Researcher: The target is a cysteine-rich CPCC domain-containing protein from Streptosporangiaceae.

Target sequence: MTSTATAIHCPDCQVEPGTPHELGCDVACCPVCGIQQLQCREHEFAEVFSIWTGRWPGEVECEREGWWCIWRPGEGGWVRCDPDHPEARHDLNRLLIAAGNRELVWSREHQQWVRL

Starting nanobody, numbered sequentially: EVQLLESGGGLVQPGGSLRLSCAASGRTVRIYSMAWFRQAPGKERELVSEIRYDGRIYYADSVKGRFTISRDNSKNTLYLQMNSLKPEDTAVYYCNADGSWLNIYFDYWGQGTLVTVSS

Here is the predicted structure of the unmutated complex.
């Protein structure tokens, strides 16, 4: 166990990292297909809930891919940027698009979106 | 849906202090981050400070050491303590909440609260 894996509880269901999300958690992803569990109609009866890792879903993938964004006023807000920008945040919408166009696919084994 | 309501703005002399509040209400979807933005007359809206779900905090250079962002986890309320106010801090301050999830995206703004720093 590393000290950097300190107990950041799930912001919705409050479980510690390494613990399955509680039933009805807004943050949980579907362990089968990776979309938000509450919105997944294909696997709504799954017997296993995804694990809260201490990280918001998609952050690890964005860091791996170098996908970051910053706020730019007047242009709809968020634009792509370098990972080192002090105002940068994870570009989760870019991940959503990449998942939708199958540039990345869900890995049940790794519980992550992975590049083909 | 989340509704945001700012309060605490007003007229204050240079060197003074104000505390802004932003109450989040509506469905209790947890929020990825909350932030304060500001817009001075004739200028573009700029990010002042952000607090993320994991407690990471960002401050714009122009406010570091003078402003403190905080969040009351039990009430989904965001605060901005503004000390050592300067005339250049005069702006409408906006609360922002972002709950970006892979297939659901939330981007909510309050109506703003005016802060005027003038002698």
């Amino acid at each position: 166990m590393t000290s950097t894996a300190t107990a950041i509880h799930c912001p919705d269901c409050q479980v510690e990292p390494g613990t399955p999300h509680e039933l009805g958690c807004d943050v949980a992803c579907c362990p089968v297909c990776g979309i938000q569990q509450l919105q997944c109609r294909e696997h709504e009866f799954a017997e296993v809930f995804s694990i809260w890792t201490g990280r918001w879903p998609g952050e690890v993938e964005c860091e791996r891919e170098g996908w970051w964004c910053i706020w730019r006023p007047g242009e709809g807000g968020w634009v792509r940027c370098d990972p080192d920008h002090p105002e940068a945040r994870h570009d989760l919408n870019r991940l959503l698009i990449a998942a939708g166009n199958r540039e990345l696919v869900w890995s049940r084994e790794h519980q992550q979106w992975v590049r083909l | 849906e989340v509704q945001l309501l700012e309060s605490g703005g007003g007229l204050v002399q240079p060197g003074g202090s104000l505390r802004l509040s932003c109450a989040a209400s509506g469905r209790t979807v947890r929020i990825y981050s909350m932030a304060w933005f500001r817009q001075a007359p004739g200028k573009e809206r700029e990010l002042v400070s952000e607090i993320r779900y994991d407690g990471r905090i960002y401050y714009a250079d122009s406010v570091k050491g003078r402003f403190t962002i905080s969040r009351d986890n039990s009430k989904n309320t965001l605060y901005l303590q503004m000390n050592s106010l300067k005339p250049e801090d005069t702006a409408v301050y906006y609360c922002n909440a972002d709950g970006s999830w892979l297939n659901i995206y939330f981007d909510y703004w309050g109506q703003g609260t005016l802060v005027t720093v003038s002698s």

Modeller: All structures and binding outcomes here are computer predictions, not measurements.

Researcher: What does D to N at position 98 do? This CDR3 aspartate forms a salt bridge with the target's R89.

Modeller: Predicted binding is weaker, and the mutant has no reliable pose. Asparagine keeps the size but drops the charge, so it probably loses the attraction to R89 and offers nothing in return.

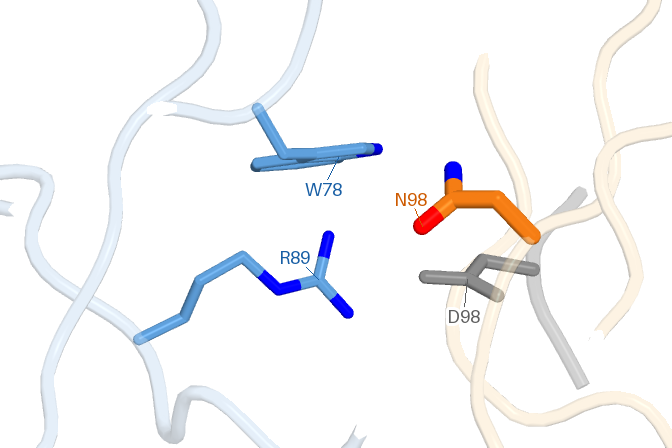
D to N at position 98 beside target W78 and R89, with the old side chain gray, the new one orange and target residues blue. Each close-up shows one of several predicted models, with close polar atoms joined by dashes; a bond that most other predictions lack is treated as absent in the text.

Researcher: Take Y to G at position 32 with R to I at position 52. In CDR1, Y32 lies against target W56, E59, R89 and L92 and hydrogen-bonds to E59 and H90. In CDR2, R52 forms a salt bridge with E59 and a hydrogen bond with H90.

Modeller: The pair makes predicted binding much weaker, with no dependable placement. Both side chains bonding to E59 and H90 here are replaced at once, so the blame cannot be divided.

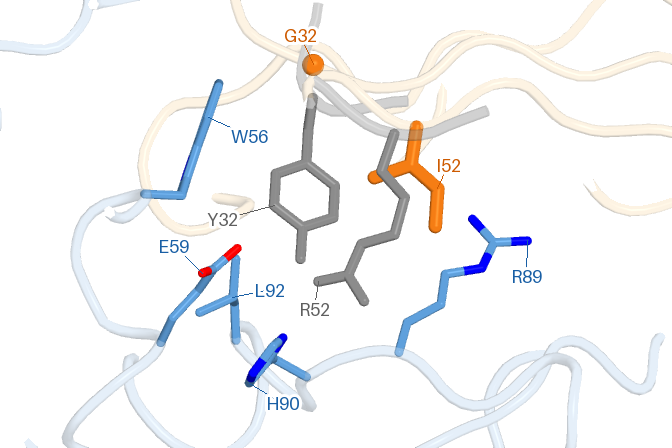
Y to G at position 32 and R to I at position 52, with target W56, E59, R89, H90 and L92.

Researcher: And Y to R at position 53 with L to K at position 102? In CDR2, Y53 contacts target P11, W52, R55, W56 and E59, hydrogen-bonding to E59 and the W56 backbone. In CDR3, L102 meets target L95, L96 and W113.

Modeller: Predicted binding is far weaker, and the pose is uncertain. Both mutations bring positive charge into largely nonpolar surroundings, and either could be responsible.

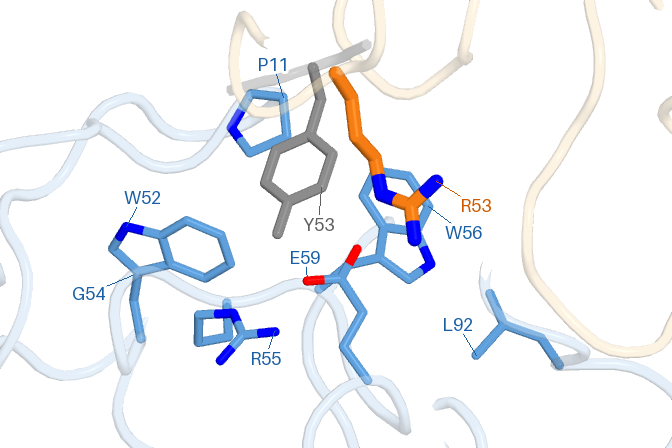
Y to R at position 53, overlaid on the parent pose near target P11, W52, R55, W56 and E59.

Researcher: What about Y to I at position 53 alone, at that same site?

Modeller: Again predicted binding is much weaker, without a trustworthy pose. Hydrophobicity alone seems insufficient: isoleucine has neither tyrosine's flat ring nor a group for side-chain hydrogen bonds.

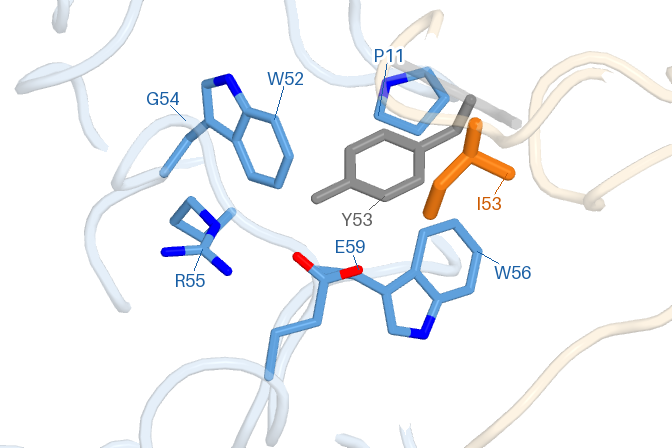
Y to I at position 53, overlaid on the parent pose near target P11, W52, W56 and E59.

Researcher: How does D to W at position 98 fare, replacing the aspartate paired with target R89?

Modeller: Predicted binding is stronger, and this becomes the parent sequence. The tryptophan rests against target W78, while binder D107 gains a hydrogen bond to W78 and binder Y105 reaches target L92. Aromatic packing apparently outweighs losing the salt bridge and hydrogen bonds from binder S33, R52 and S100.

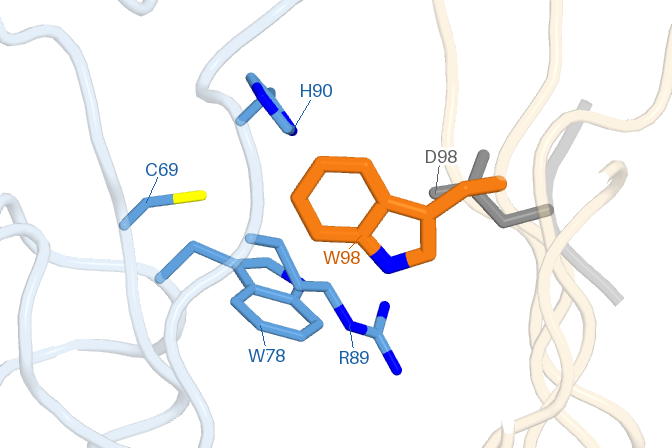
D to W at position 98, with target C69, W78, R89 and H90.

Researcher: Then W to E at position 98, in place of the ring against target W78?

Modeller: Predicted binding is about the same, so W98 stays. Glutamate restores a salt bridge with target R89, and binder S33 regains its hydrogen bond there. The position seems to have two solutions: pack against W78 or pair with R89.

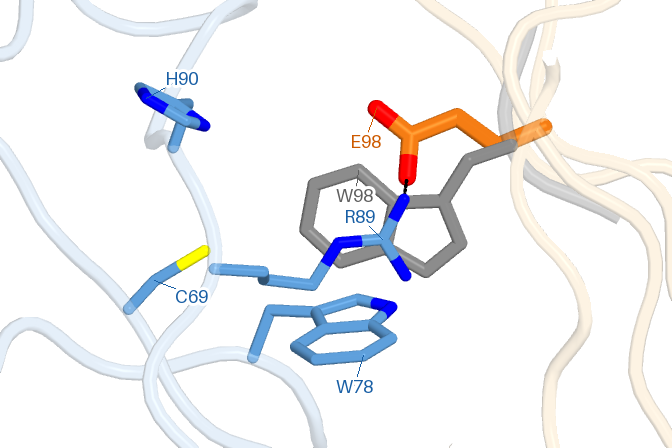
W to E at position 98, with target C69, W78, R89 and H90.

Researcher: Consider N to R at position 96. That CDR3 asparagine only grazes target W78 and R89.

Modeller: This mutant has far weaker predicted binding. The arginine lies against W78, but binder Y32 loses its hydrogen bond to target H90. A bulky positive side chain is probably unwelcome so near R89.

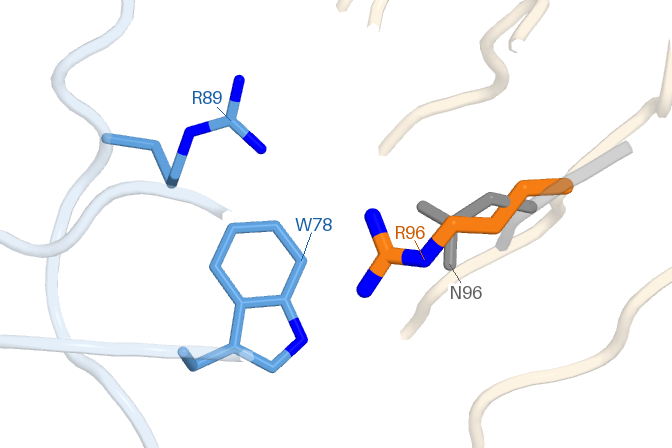
N to R at position 96, with target W78 and R89.

Researcher: And Y to F at position 105, where CDR3 meets the target's helical L92, N93 and L96?

Modeller: There is little change in predicted binding, and the parent sequence stays. Phenylalanine contacts target W56 and L92, and its backbone hydrogen-bonds to N93. The hydroxyl looks dispensable here.

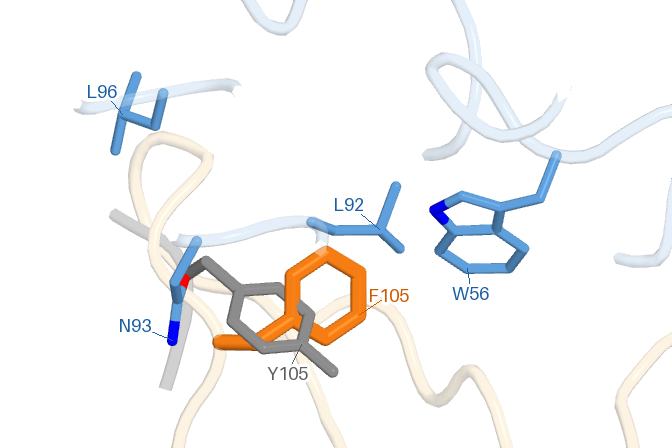
Y to F at position 105, with target W56, L92, N93 and L96.

Researcher: What about Y to V at position 53? The tyrosine still contacts target P11, W52, W56 and E59, with both its hydrogen bonds.

Modeller: Predicted binding becomes much weaker, and no convincing pose emerges. Like isoleucine, valine is branched and nonpolar, and presumably can neither span this site nor bond to E59.

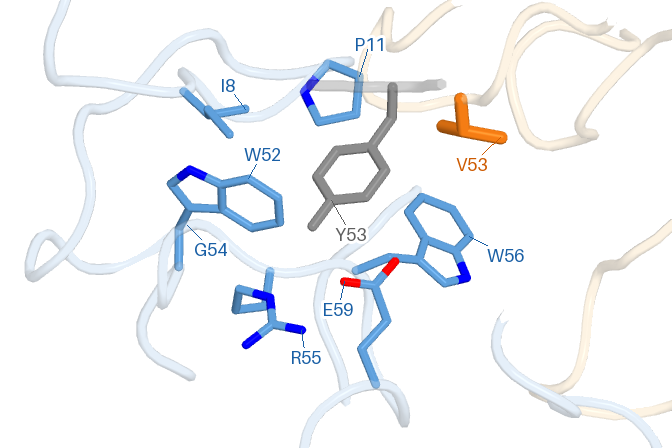
Y to V at position 53, overlaid on the parent pose near target P11, W52, W56 and E59.

Researcher: Next door is D to F at position 54. The aspartate sits against target I8.

Modeller: The result is weaker predicted binding. Phenylalanine also touches I8, but binder Y53 loses target W52, and binder Y105 loses target L92. Although a nonpolar ring should suit I8, its bulk may disturb the neighbouring tyrosine.

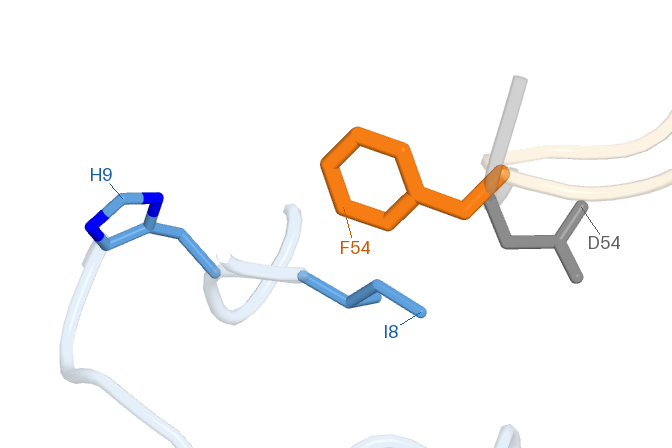
D to F at position 54, with target I8 and H9.

Researcher: Take R to M at position 30 with Y to N at position 58. In CDR1, R30 contacts target D26, V27, Q36 and W56 and hydrogen-bonds to the V27 backbone. In CDR2, Y58 covers target P86 and E87, hydrogen-bonding to E87.

Modeller: Predicted binding is much weaker, and the nanobody shifts. Methionine finds no lasting contact, asparagine just brushes P86, and binder Y32 loses its hydrogen bonds to target E59 and H90. The original residues may help hold the orientation, though their roles are not separated.

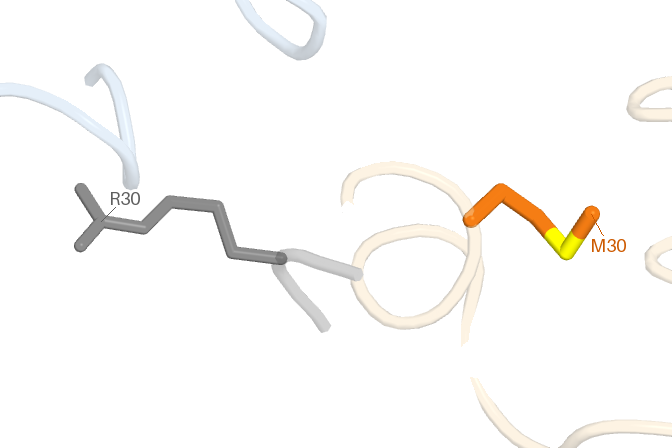
R to M at position 30, with the old binder overlaid on the new pose and no target residue close enough to draw.

Researcher: What does S to V at position 33 do? This CDR1 serine now has only a marginal contact with target R89.

Modeller: It gives stronger predicted binding and joins W98 in the parent sequence. Valine packs against R89, plausibly using the nonpolar stretch of the arginine side chain. Binder R56 also gains a salt bridge with target E59, and binder R30 reaches target P11.

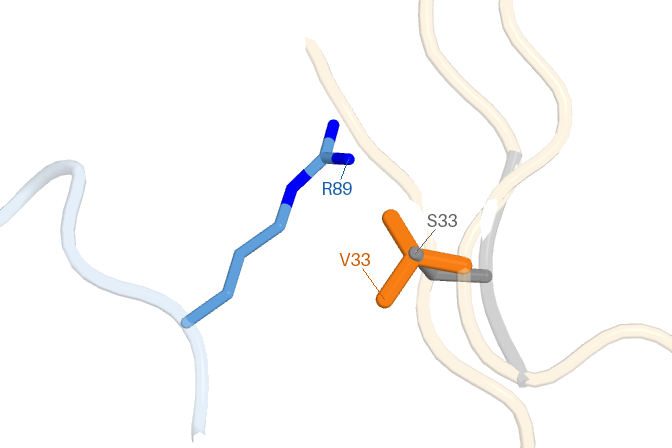
S to V at position 33, with target R89.

Researcher: And V to T at position 33, changing the side chain that now leans on target R89?

Modeller: Predicted binding is weaker, so valine stays. Threonine hardly reaches R89, and binder R30 loses target P11 and its salt bridge with D12. Threonine has nearly valine's shape, which suggests that nonpolar character matters here.

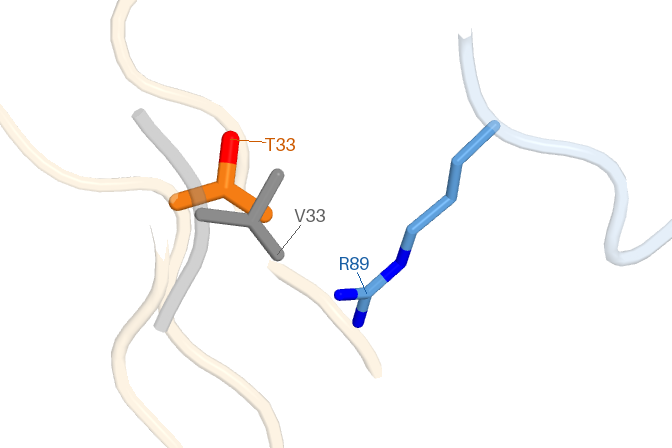
V to T at position 33, with target R89.

Researcher: How about Y to E at position 32? The tyrosine contacts target W56, E59 and L92 and hydrogen-bonds to E59 and H90.

Modeller: Far weaker binding is predicted, with no settled pose. Glutamate removes the ring and its hydroxyl, and probably puts a repelling charge beside E59.

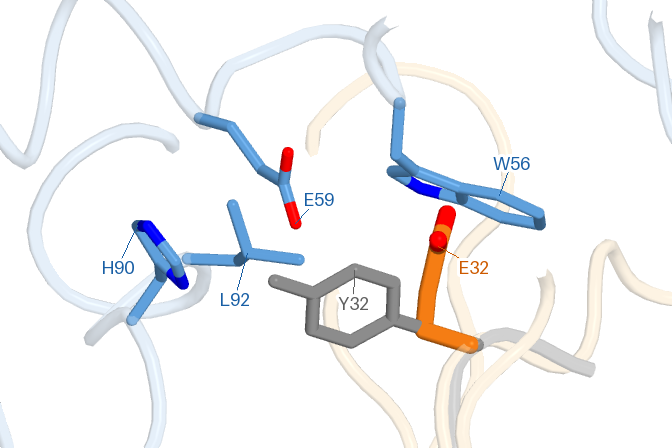
Y to E at position 32, overlaid on the parent pose near target W56, E59, H90 and L92.

Researcher: And Y to W at position 53? The tyrosine sits among target P11, W52, R55, W56 and E59, bonded to E59 and the W56 backbone.

Modeller: Predicted binding is essentially unchanged, and Y53 stays. Tryptophan keeps most of the packing, adds target I8 and still hydrogen-bonds to E59, although the backbone bond and binder R56's salt bridge go. Alongside isoleucine and valine, this points to a need for an aromatic side chain that can donate a hydrogen bond.

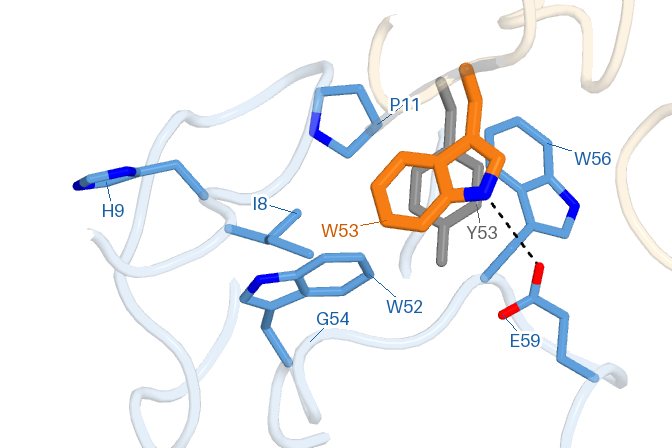
Y to W at position 53, with target I8, P11, W52, W56 and E59.

Researcher: Consider N to E at position 96 with W to Y at position 101. N96 now hydrogen-bonds to target R89, while W101, also in CDR3, contacts target V27, A28, Q36, W56 and P57.

Modeller: Together they make predicted binding stronger, and both enter the parent sequence. E96 forms a salt bridge with R89. Y101 keeps V27, Q36 and P57 and hydrogen-bonds to the V27 backbone. An acid suiting position 96 fits the earlier arginine result, but neither mutation can be credited alone.

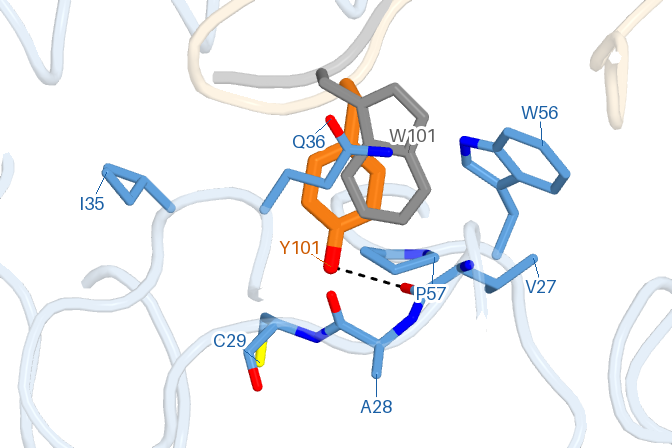
W to Y at position 101, with target V27, A28, Q36, W56 and P57.

Researcher: What about Y to F at position 32 with W to R at position 98? Y32 retains its packing and its bonds to target E59 and H90, and W98 now contacts target W78, R89 and L92.

Modeller: Predicted binding turns much weaker. Phenylalanine holds no stable contact, and arginine touches W78 but brings its positive charge close to R89. The missing hydroxyl, the repulsion or both could explain it.

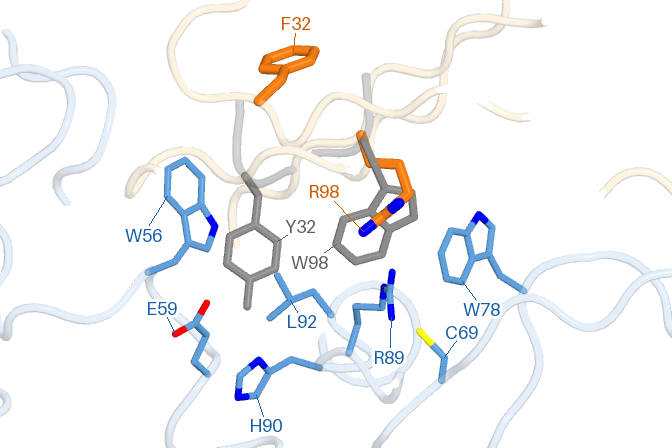
W to R at position 98 and Y to F at position 32, with target W56, E59, W78, R89 and H90.

Researcher: And Y to R at both positions 53 and 101? Y53 contacts target P11, R55, W56 and E59, bonding to E59 and the W56 backbone. Y101 contacts target V27, Q36 and P57, bonding to the V27 backbone.

Modeller: This leaves predicted binding far weaker and the placement unreliable. Losing the ring at 53 may be enough, given the other mutants there, so it says little about 101.

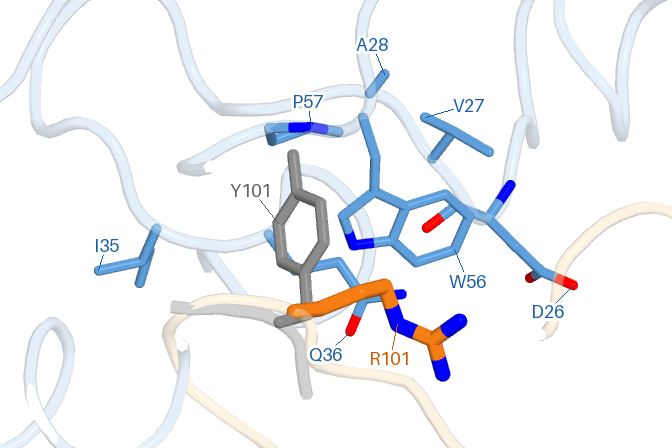
Y to R at position 101, with target D26, V27, Q36, W56 and P57.

Researcher: Which design is best overall?

Modeller: The one carrying S to V at position 33, N to E at 96, D to W at 98 and W to Y at 101. Its predicted binding is much stronger than the starting nanobody's, with a confidently modelled interface.

Final sequence: EVQLLESGGGLVQPGGSLRLSCAASGRTVRIYVMAWFRQAPGKERELVSEIRYDGRIYYADSVKGRFTISRDNSKNTLYLQMNSLKPEDTAVYYCEAWGSYLNIYFDYWGQGTLVTVSS

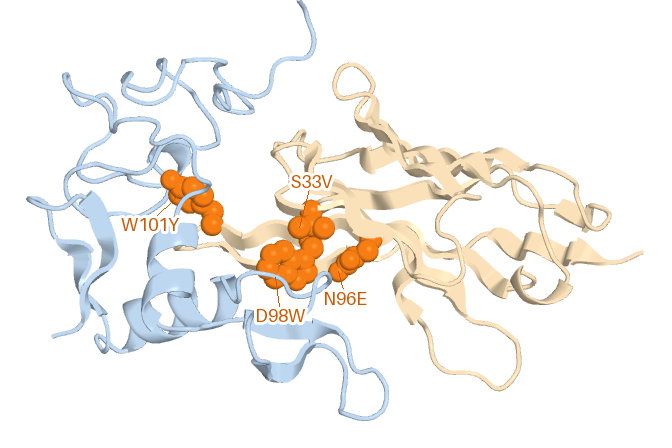
The whole final complex, with the target pale blue, the binder pale orange and side chains that differ from the start as orange spheres.

Researcher: So what does this target want from a binder?

Modeller: Around target W56 and E59, the predictions favor aromatic side chains that also donate hydrogen bonds: tyrosine at binder position 32, and tyrosine or tryptophan at 53. Around target R89 and W78, they favor nonpolar packing and negative charge: valine at 33, tryptophan or glutamate at 98, and probably glutamate at 96.

Tyrosine at 101 fits target V27 and P57, though it only appears together with glutamate at 96, and either tyrosine or phenylalanine serves at 105. Binder R30, R52, Y58 and L102 look worth keeping, on evidence from paired mutations only.

The predictions argue against positive charge near target R89, an acid at binder position 32, branched aliphatic residues at 53, phenylalanine at 54, small hydroxyl side chains at 33, and removing the charge at 98 without adding packing in its place.